# Mutating a minibinder, one round at a time

The target is a glyoxalase/bleomycin resistance/dioxygenase family protein from Alphaproteobacteria.

Target sequence: MKRLHVHVSVDDLAVSKAFYSALFGADPVVEKDDYAKWMVDDPRVNFAISRKQDRRSGLNHLGIQAEEEAELDALHAALGAANIATHTETCARCCYAESDKHWAVDPDGIVWETYRTMGSIAVYGEDRGEGVDPLVKPGGSVNLQREPTSAMDG

Starting binder sequence: SEYDREMEAFIRRLEAALERMRERKRAGELTKEDELRFIRMLLAAPARFPSFDPATFRELYRRMKDIMN

Here is the predicted structure of the unmutated complex.
């Protein structure tokens, strides 16, 4: 089962957090100084907001979060069959979770990220993977919280 | 910061790649593979630089599409 991902850059994190928490009827599941994320079941969406001083507010990118490797592979194969170029990351710099990602761009320049956030394992020497994730790469400054970037998904 | 300098340098490399594509177009050598190669390079930007400005991404993409037309 897949989830739509939306990432929006915002000017004021606290104001936008209040707006989206009300809209979704839920609190964010991830909160950082420059980032917040909701995981909502209805509508089924992974919604992230981030703030960076010099970046304009507005749509950052879209995505599809897959739960299963086969779902992600099917998405990637469909893009390949249509001759759509992709950029693949394996084991993105996410926190203890491996995240396979395929980036694409639509005909109008909107970035799409298709990815599976693994609760698994690429944990160092351990096989555990659940619960970790989804780390994101917030737009934010570079230095900022490089900790588990994939929980904030890209 | 060093991240910002690296991101700016990556943008300059993308701009240089666009200029090489323009030169190939003038020489009658531009191909679909040139387009795909540029798109793959451009898509590395949001992967490497989470803060990469989407407006900059769209502008570079549009400039590439203009060259291909």
């Amino acid at each position: 089962m897949k989830r739509l991902h939306v990432h929006v850059s915002v000017d004021d994190l606290a104001v936008s957090k209040a707006f989206y928490s009300a809209l979704f009827g839920a609190d964010p599941v991830v909160e950082k100084d420059d980032y917040a994320k909701w995981m909502v079941d209805d509508p089924r969406v992974n919604f992230a907001i981030s703030r960076k001083q010099d970046r304009r507010s507005g749509l950052n990118h879209l995505g599809i979060q897959a739960e299963e490797e086969a779902e992600l592979d099917a998405l990637h194969a469909a893009l390949g069959a249509a001759n759509i170029a992709t950029h693949t990351e394996t084991c993105a710099r996410c926190c203890y979770a491996e995240s396979d990602k395929h980036w694409a761009v639509d005909p109008d320049g909107i970035v799409w990220e298709t990815y599976r956030t693994m609760g698994s394992i690429a944990v160092y020497g351990e096989d555990r993977g659940e619960g970790v994730d989804p780390l994101v790469k917030p737009g934010g400054s570079v230095n900022l919280q490089r900790e588990p970037t994939s929980a904030m998904d890209g | 910061s060093e991240y910002d300098r690296e991101m700016e340098a990556f943008i300059r490399r993308l701009e240089a790649a666009l200029e090489r594509m323009r030169e190939r177009k003038r020489a009658g050598e531009l191909t679909k593979e040139d387009e795909l190669r540029f798109i793959r390079m451009l898509l590395a930007a949001p992967a490497r630089f989470p803060s990469f400005d989407p407006a900059t991404f769209r502008e570079l993409y549009r400039r590439m599409k203009d060259i291909m037309n």

All structures and binding outcomes here are computed predictions, not experimental measurements.

## Round 1: Leu43→Met + Ala44→Gly

Leu43→Met + Ala44→Gly gives a far poorer predicted binder than the starting sequence, which remains the working design. In the binder's second helix, Leu43 rests against the target's Thr86, His87, Trp103 and Ala104, while Ala44 meets His87. The mutant has no reliable binding pose. Methionine is more flexible than leucine and glycine tends to loosen helices, so either could be responsible.

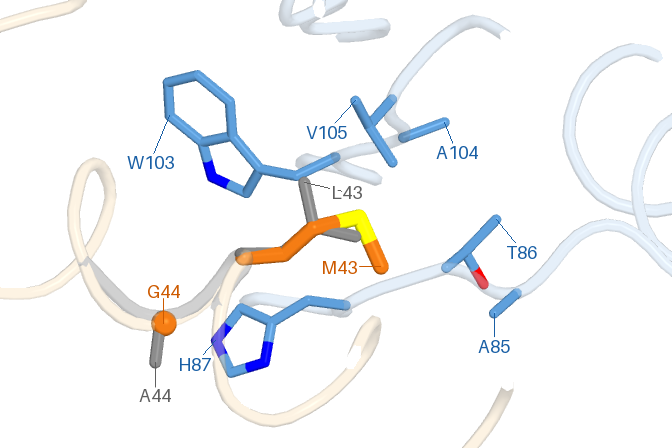
Leu43→Met + Ala44→Gly near target His87, Trp103 and Ala104, with old side chains gray, new ones orange and target residues blue. Only one of the repeated predictions is pictured each time, with dashes for its possible hydrogen bonds; the text goes by what most predictions agree on, which may be fewer bonds.

## Round 2: Asp4→Asn + Leu43→Phe

With Asp4→Asn + Leu43→Phe, the design is a much poorer predicted binder and is set aside. Asp4, in the binder's first helix, has no consistent contact with the target. The mutant cannot be placed with confidence, and the likelier cause is a bulky ring crowding Leu43's site, though this pair cannot establish that.

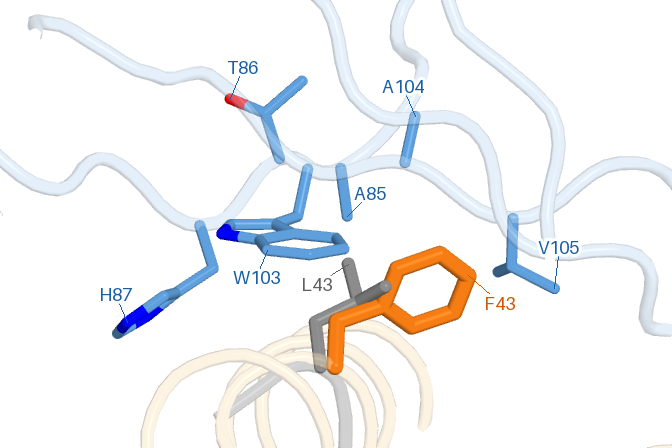
Leu43→Phe, overlaid on the earlier pose beside target Thr86, Trp103 and Ala104.

## Round 3: Asp4→Met + Ala47→Val

Asp4→Met + Ala47→Val makes a far poorer predicted binder, so neither mutation is kept. Ala47, on the second helix, sets its methyl group against the target's Trp103. Valine is wider and less suited to a helix, which may explain why no convincing pose emerges, although Met4 could contribute.

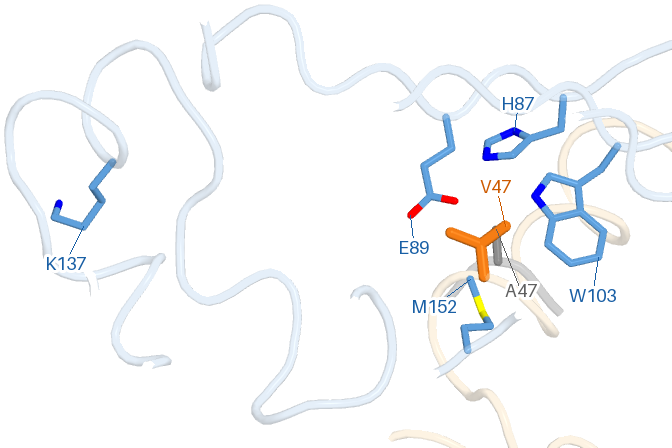
Ala47→Val near target His87, Glu89 and Trp103.

## Round 4: Asp4→Glu + Ala47→Glu

The result of Asp4→Glu + Ala47→Glu is again a much poorer predicted binder, and it is discarded. Its placement is uncertain. In the old pose, Glu47 would bring a negative charge against the target's Trp103 and near its Glu89. That looks more disruptive than the conservative mutation at position 4, but their effects are not separated.

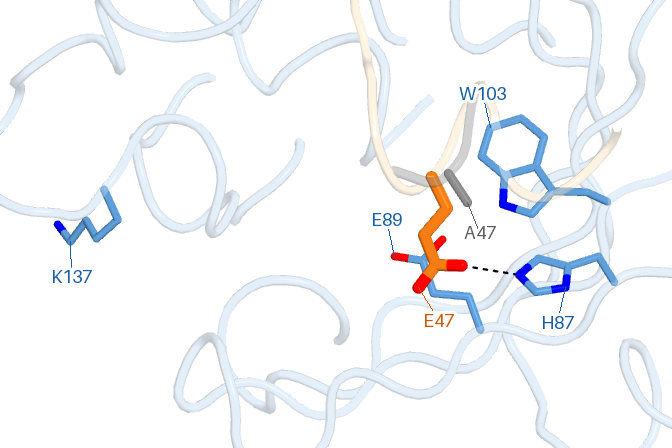
Ala47→Glu near target Glu89, Trp103 and Lys137.

## Round 5: Ala44→Gln

Ala44→Gln yields a better predicted binder, which becomes the working design. Both side chains lie against the target's His87, and no new hydrogen bond appears. Glutamine may cover more of the histidine ring while remaining comfortable in a helix, and its polar tip plausibly suits this polar neighbor.

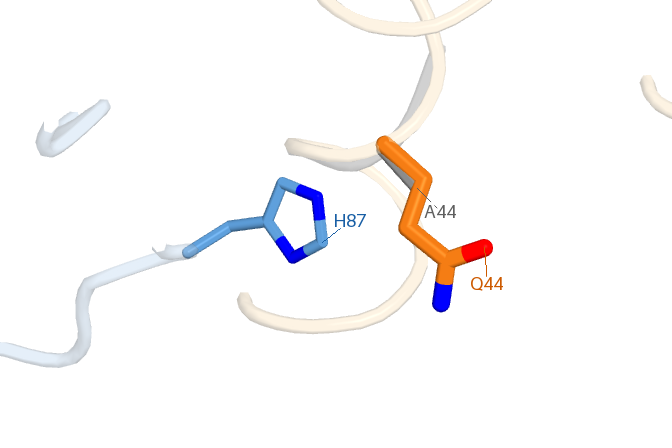
Ala44→Gln beside target His87.

## Round 6: Ala47→Tyr

Ala47→Tyr turns the working design into a far poorer predicted binder, so alanine stays. The complex in which Ala47 meets the target's Trp103 gives way to an uncertain one. This time position 47 changes alone. Together with the valine and glutamate results, that suggests the helix passes too close to the tryptophan to fit a larger side chain.

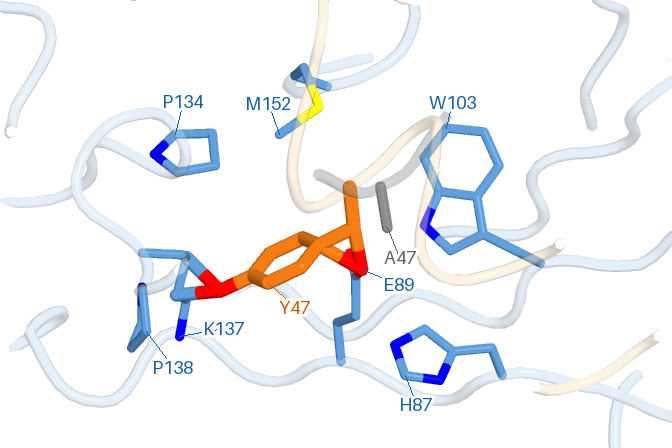
Ala47→Tyr near target His87, Glu89 and Trp103.

## Round 7: Leu36→Tyr + Phe57→Ile

Combining Leu36→Tyr + Phe57→Ile produces a poorer predicted binder, and both are dropped. On the second helix, Leu36 only grazes the target's Asn83 and Ala85, whereas tyrosine settles against Ala85. On the third, Phe57 spans the target's Val105 and Val111, but isoleucine reaches only Val111. The lost hydrophobic coverage may outweigh whatever tyrosine adds, though neither mutation is tested alone.

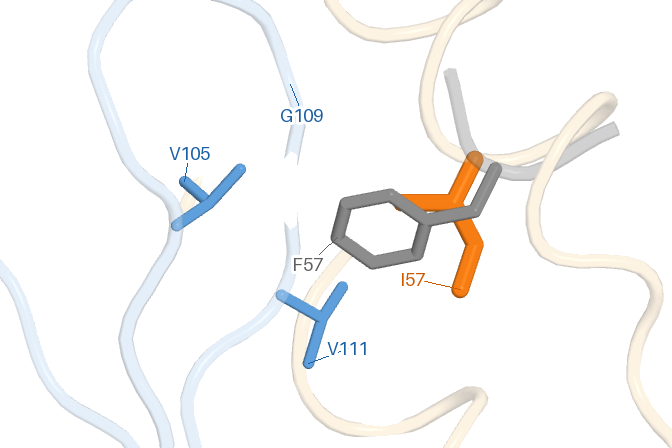
Phe57→Ile near target Val105, Gly109 and Val111.

## Round 8: Pro50→His

Pro50→His leaves the design about as good a predicted binder as before, and proline is retained. In the binder's loop, Pro50 leans on the target's Glu147 and Pro148. Histidine instead brushes His7, Arg55, Met152 and Gly154. Since the exchange costs little, proline's contacts may not be essential.

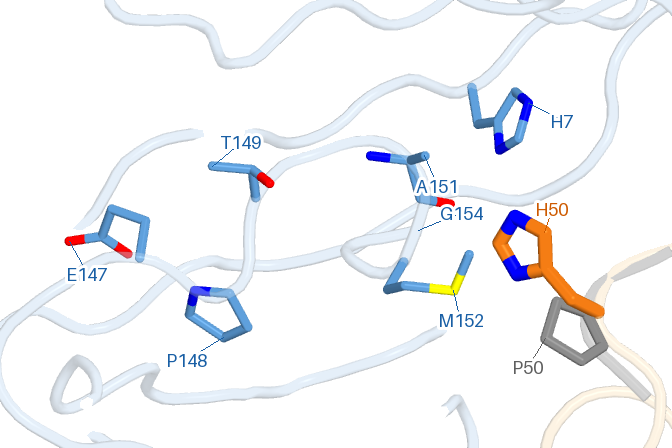
Pro50→His among target His7, Glu147, Pro148 and Met152.

## Round 9: Gln44→Phe

Gln44→Phe is a poorer predicted binder, so Gln44 remains. The ring keeps contact with the target's His87 and adds Glu147, but the binder shifts. Its Pro46 now reaches target Val111 and its Ala47 reaches Glu89, while its Leu43 loses Val105. The added contacts may come at the price of a less favorable seating of the helix.

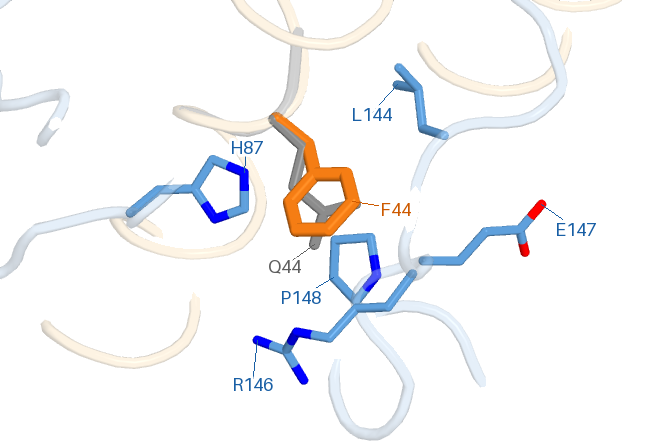
Gln44→Phe near target His87 and Glu147, with the old binder overlaid on the new pose.

## Round 10: Arg40→Gln

Arg40→Gln results in a poorer predicted binder and is not adopted. Either side chain at this second-helix position merely skims the target's Ala85, Thr86 and His87, and the binder's Arg58 even gains a hydrogen bond to the backbone of target Leu59. The mutation removes a positive charge, but the contacts do not explain the decline.

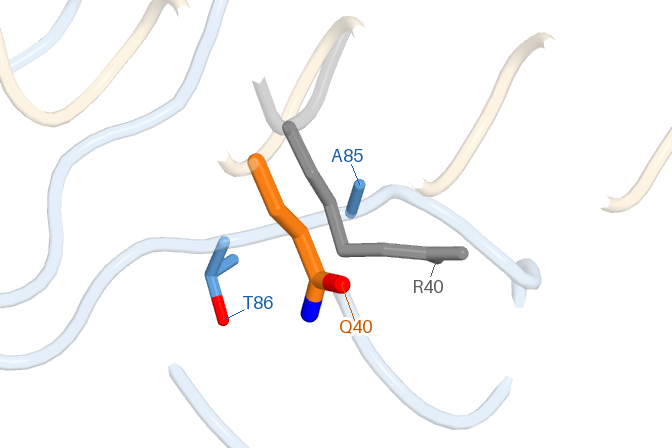
Arg40→Gln beside target Ala85 and Thr86.

## Round 11: Asp53→Glu

With Asp53→Glu, the design is a comparable predicted binder, and Asp53 stays. The longer loop side chain still lies against the target's Arg55 and adds a hydrogen bond to the backbone of Arg56. Meanwhile the binder's Pro54 loses contact with Arg55, so gain and loss may cancel.

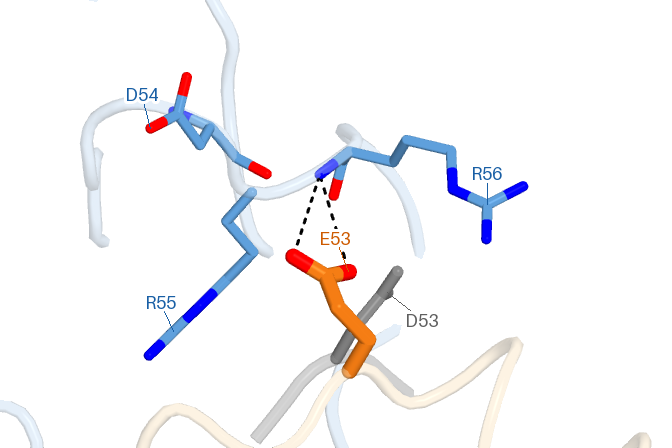
Asp53→Glu near target Asp54, Arg55 and Arg56.

## Round 12: Ser51→Asn + Ala55→Asp

Ser51→Asn + Ala55→Asp makes a better predicted binder, and both join Gln44 in the working design. In the loop, Ser51 has only glancing contact with the target's Lys52 and Arg55. Asn51 hydrogen-bonds to Arg55 and Asn60, and its backbone also bonds to Arg55.

On the third helix, Ala55 scarcely reaches the target's Arg56, whereas Asp55 forms a salt bridge with it. The binder's unchanged Asp53 also gains a salt bridge to Arg55. Amide and acidic groups appear to complement this arginine-bearing target loop, although neither mutation can take the credit alone.

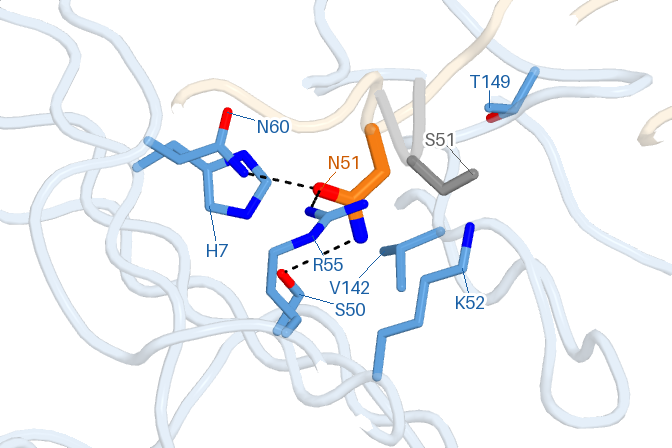
Ser51→Asn near target Lys52, Arg55 and Asn60.

## Round 13: Leu43→Phe

On its own, Leu43→Phe gives a far poorer predicted binder and is rejected. In the working design, leucine nestles among the target's Thr86, Trp103, Ala104 and Val105, while the phenylalanine version finds no dependable pose. This supports the suspicion from round 2: being hydrophobic is not enough here, and shape probably matters too.

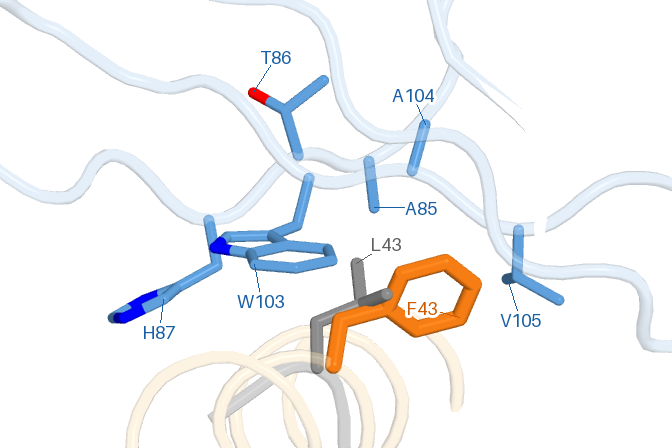
Leu43→Phe, overlaid on the earlier pose near target Trp103, Ala104 and Val105.

## Round 14: Leu36→Asn + Leu43→Glu

Leu36→Asn + Leu43→Glu is a much poorer predicted binder, so both leucines stay. No trustworthy pose remains to inspect. Binder Leu36 is peripheral, which makes Glu43 the likelier problem, since burying a charge against the target's Trp103, Ala104 and Val105 would be costly.

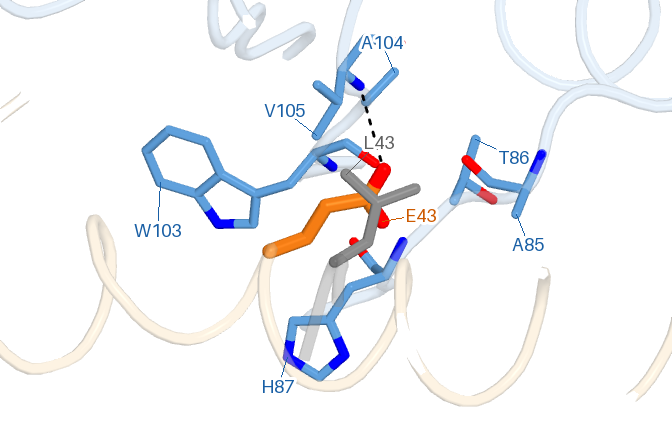
Leu43→Glu near target Thr86, Trp103, Ala104 and Val105.

## Round 15: Tyr3→Asp + Phe57→Trp

Introducing Tyr3→Asp + Phe57→Trp leaves a far poorer predicted binder, and the working design stands. Trp57 keeps contact with the target's Val105 and Val111 and adds Gly109. Elsewhere, binder Leu43 loses Val105, and binder Asn51 touches Lys52 but loses its hydrogen bond to Asn60. The larger ring may disturb the surrounding fit. Position 3 has no lasting target contact in either form, though aspartate could affect the binder's own fold.

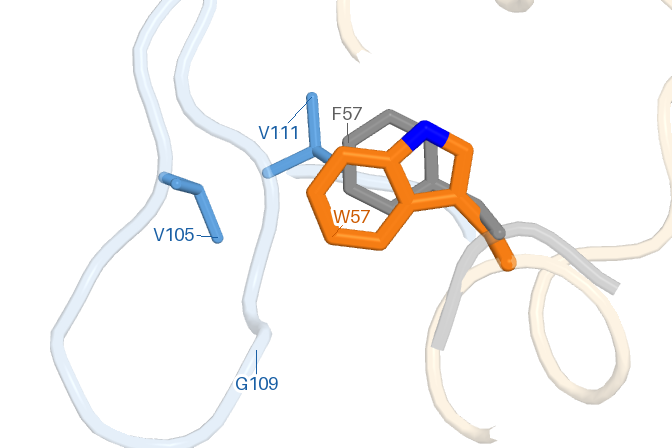
Phe57→Trp beside target Val105, Gly109 and Val111.

## Round 16: Leu43→Ser + Phe57→Tyr

Leu43→Ser + Phe57→Tyr produces a much poorer predicted binder and goes no further. Both original residues touch the target's Val105, and the mutant cannot be positioned reliably. Serine removes much of leucine's nonpolar surface, while tyrosine brings a hydroxyl toward the target's valines. Either could spoil the hydrophobic fit.

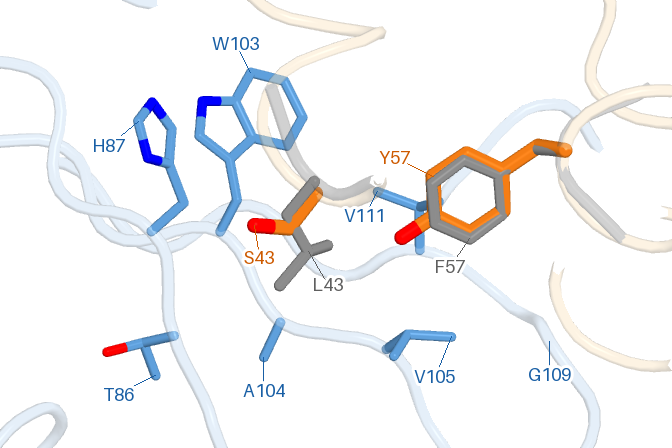
Leu43→Ser + Phe57→Tyr, overlaid on the earlier pose near target Trp103, Val105 and Val111.

## Round 17: Leu36→His + Asp53→Thr

After Leu36→His + Asp53→Thr, the design is a far poorer predicted binder, and neither mutation is retained. His36 rests on the target's Asn83 and Ala85 and hydrogen-bonds to the Asn83 backbone. Thr53, however, gives up the salt bridge to target Arg55 and only brushes Asp54.

The binder shifts, and although its Asp55 now presses against Arg56, its Asn51 loses its hydrogen bonds to Arg55 and its Leu43 loses Val105. Breaking the Arg55 network plausibly outweighs the gains, but either mutation could drive the shift.

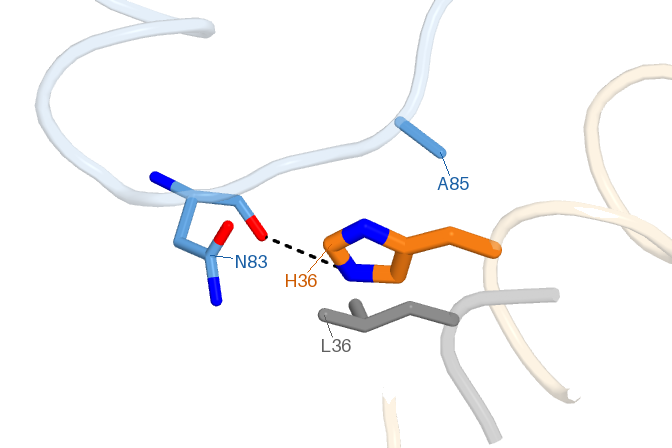
Leu36→His beside target Asn83 and Ala85.

## Round 18: Asn51→Phe

Asn51→Phe gives a poorer predicted binder, so asparagine is kept. Phe51 meets the target's His7, Tyr35 and Ser50 and preserves the backbone hydrogen bond to Arg55, but its ring cannot make the amide's bonds to Arg55 and Asn60. The pose moves, and Arg55 loses both its salt bridge with binder Asp53 and its contact with binder Pro54. The new packing apparently fails to repay those losses.

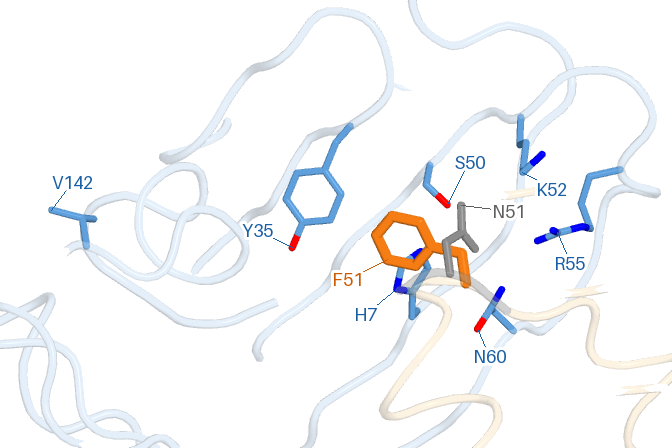
Asn51→Phe among target His7, Tyr35, Ser50, Arg55 and Asn60.

## What the predictions favor

The best design carries Ala44→Gln + Ser51→Asn + Ala55→Asp and is a far better predicted binder than the start, with a confidently modelled interface.

Final binder sequence: SEYDREMEAFIRRLEAALERMRERKRAGELTKEDELRFIRMLLQAPARFPNFDPDTFRELYRRMKDIMN

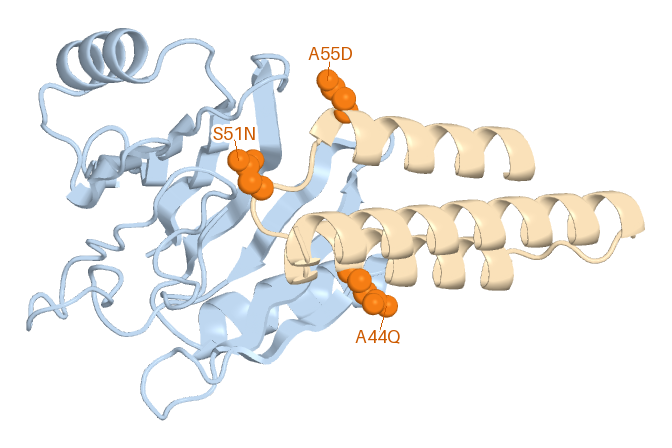
The final complex, with the target pale blue, the binder pale orange and the mutated side chains as orange spheres.

The predictions favor a closely fitted hydrophobic center over the target's Trp103, Ala104, Val105 and Val111. On the binder, that means leucine at 43, a small alanine at 47 and phenylalanine at 57. Every variant altering these positions fares worse, although only Leu43→Phe and Ala47→Tyr are tested alone. Binder Ile39 on Ala85, Pro46 on Trp103 and Tyr61 along the target's Val105 to Gly109 stretch complete this surface, but alternatives to them are untested.

Around that center, the predictions favor polar binder residues: glutamine at 44 against His87, asparagine at 51 bonding to Arg55 and Asn60, and acidic side chains at 53 and 55 facing Arg55 and Arg56. They also prefer arginine to glutamine at 40, for unclear reasons.

They disfavor added bulk or charge at 43 and 47, phenylalanine at 44 or 51, and mutations that gain peripheral contacts while pulling the binder's Leu43 off Val105 or breaking the network around the target's Arg55.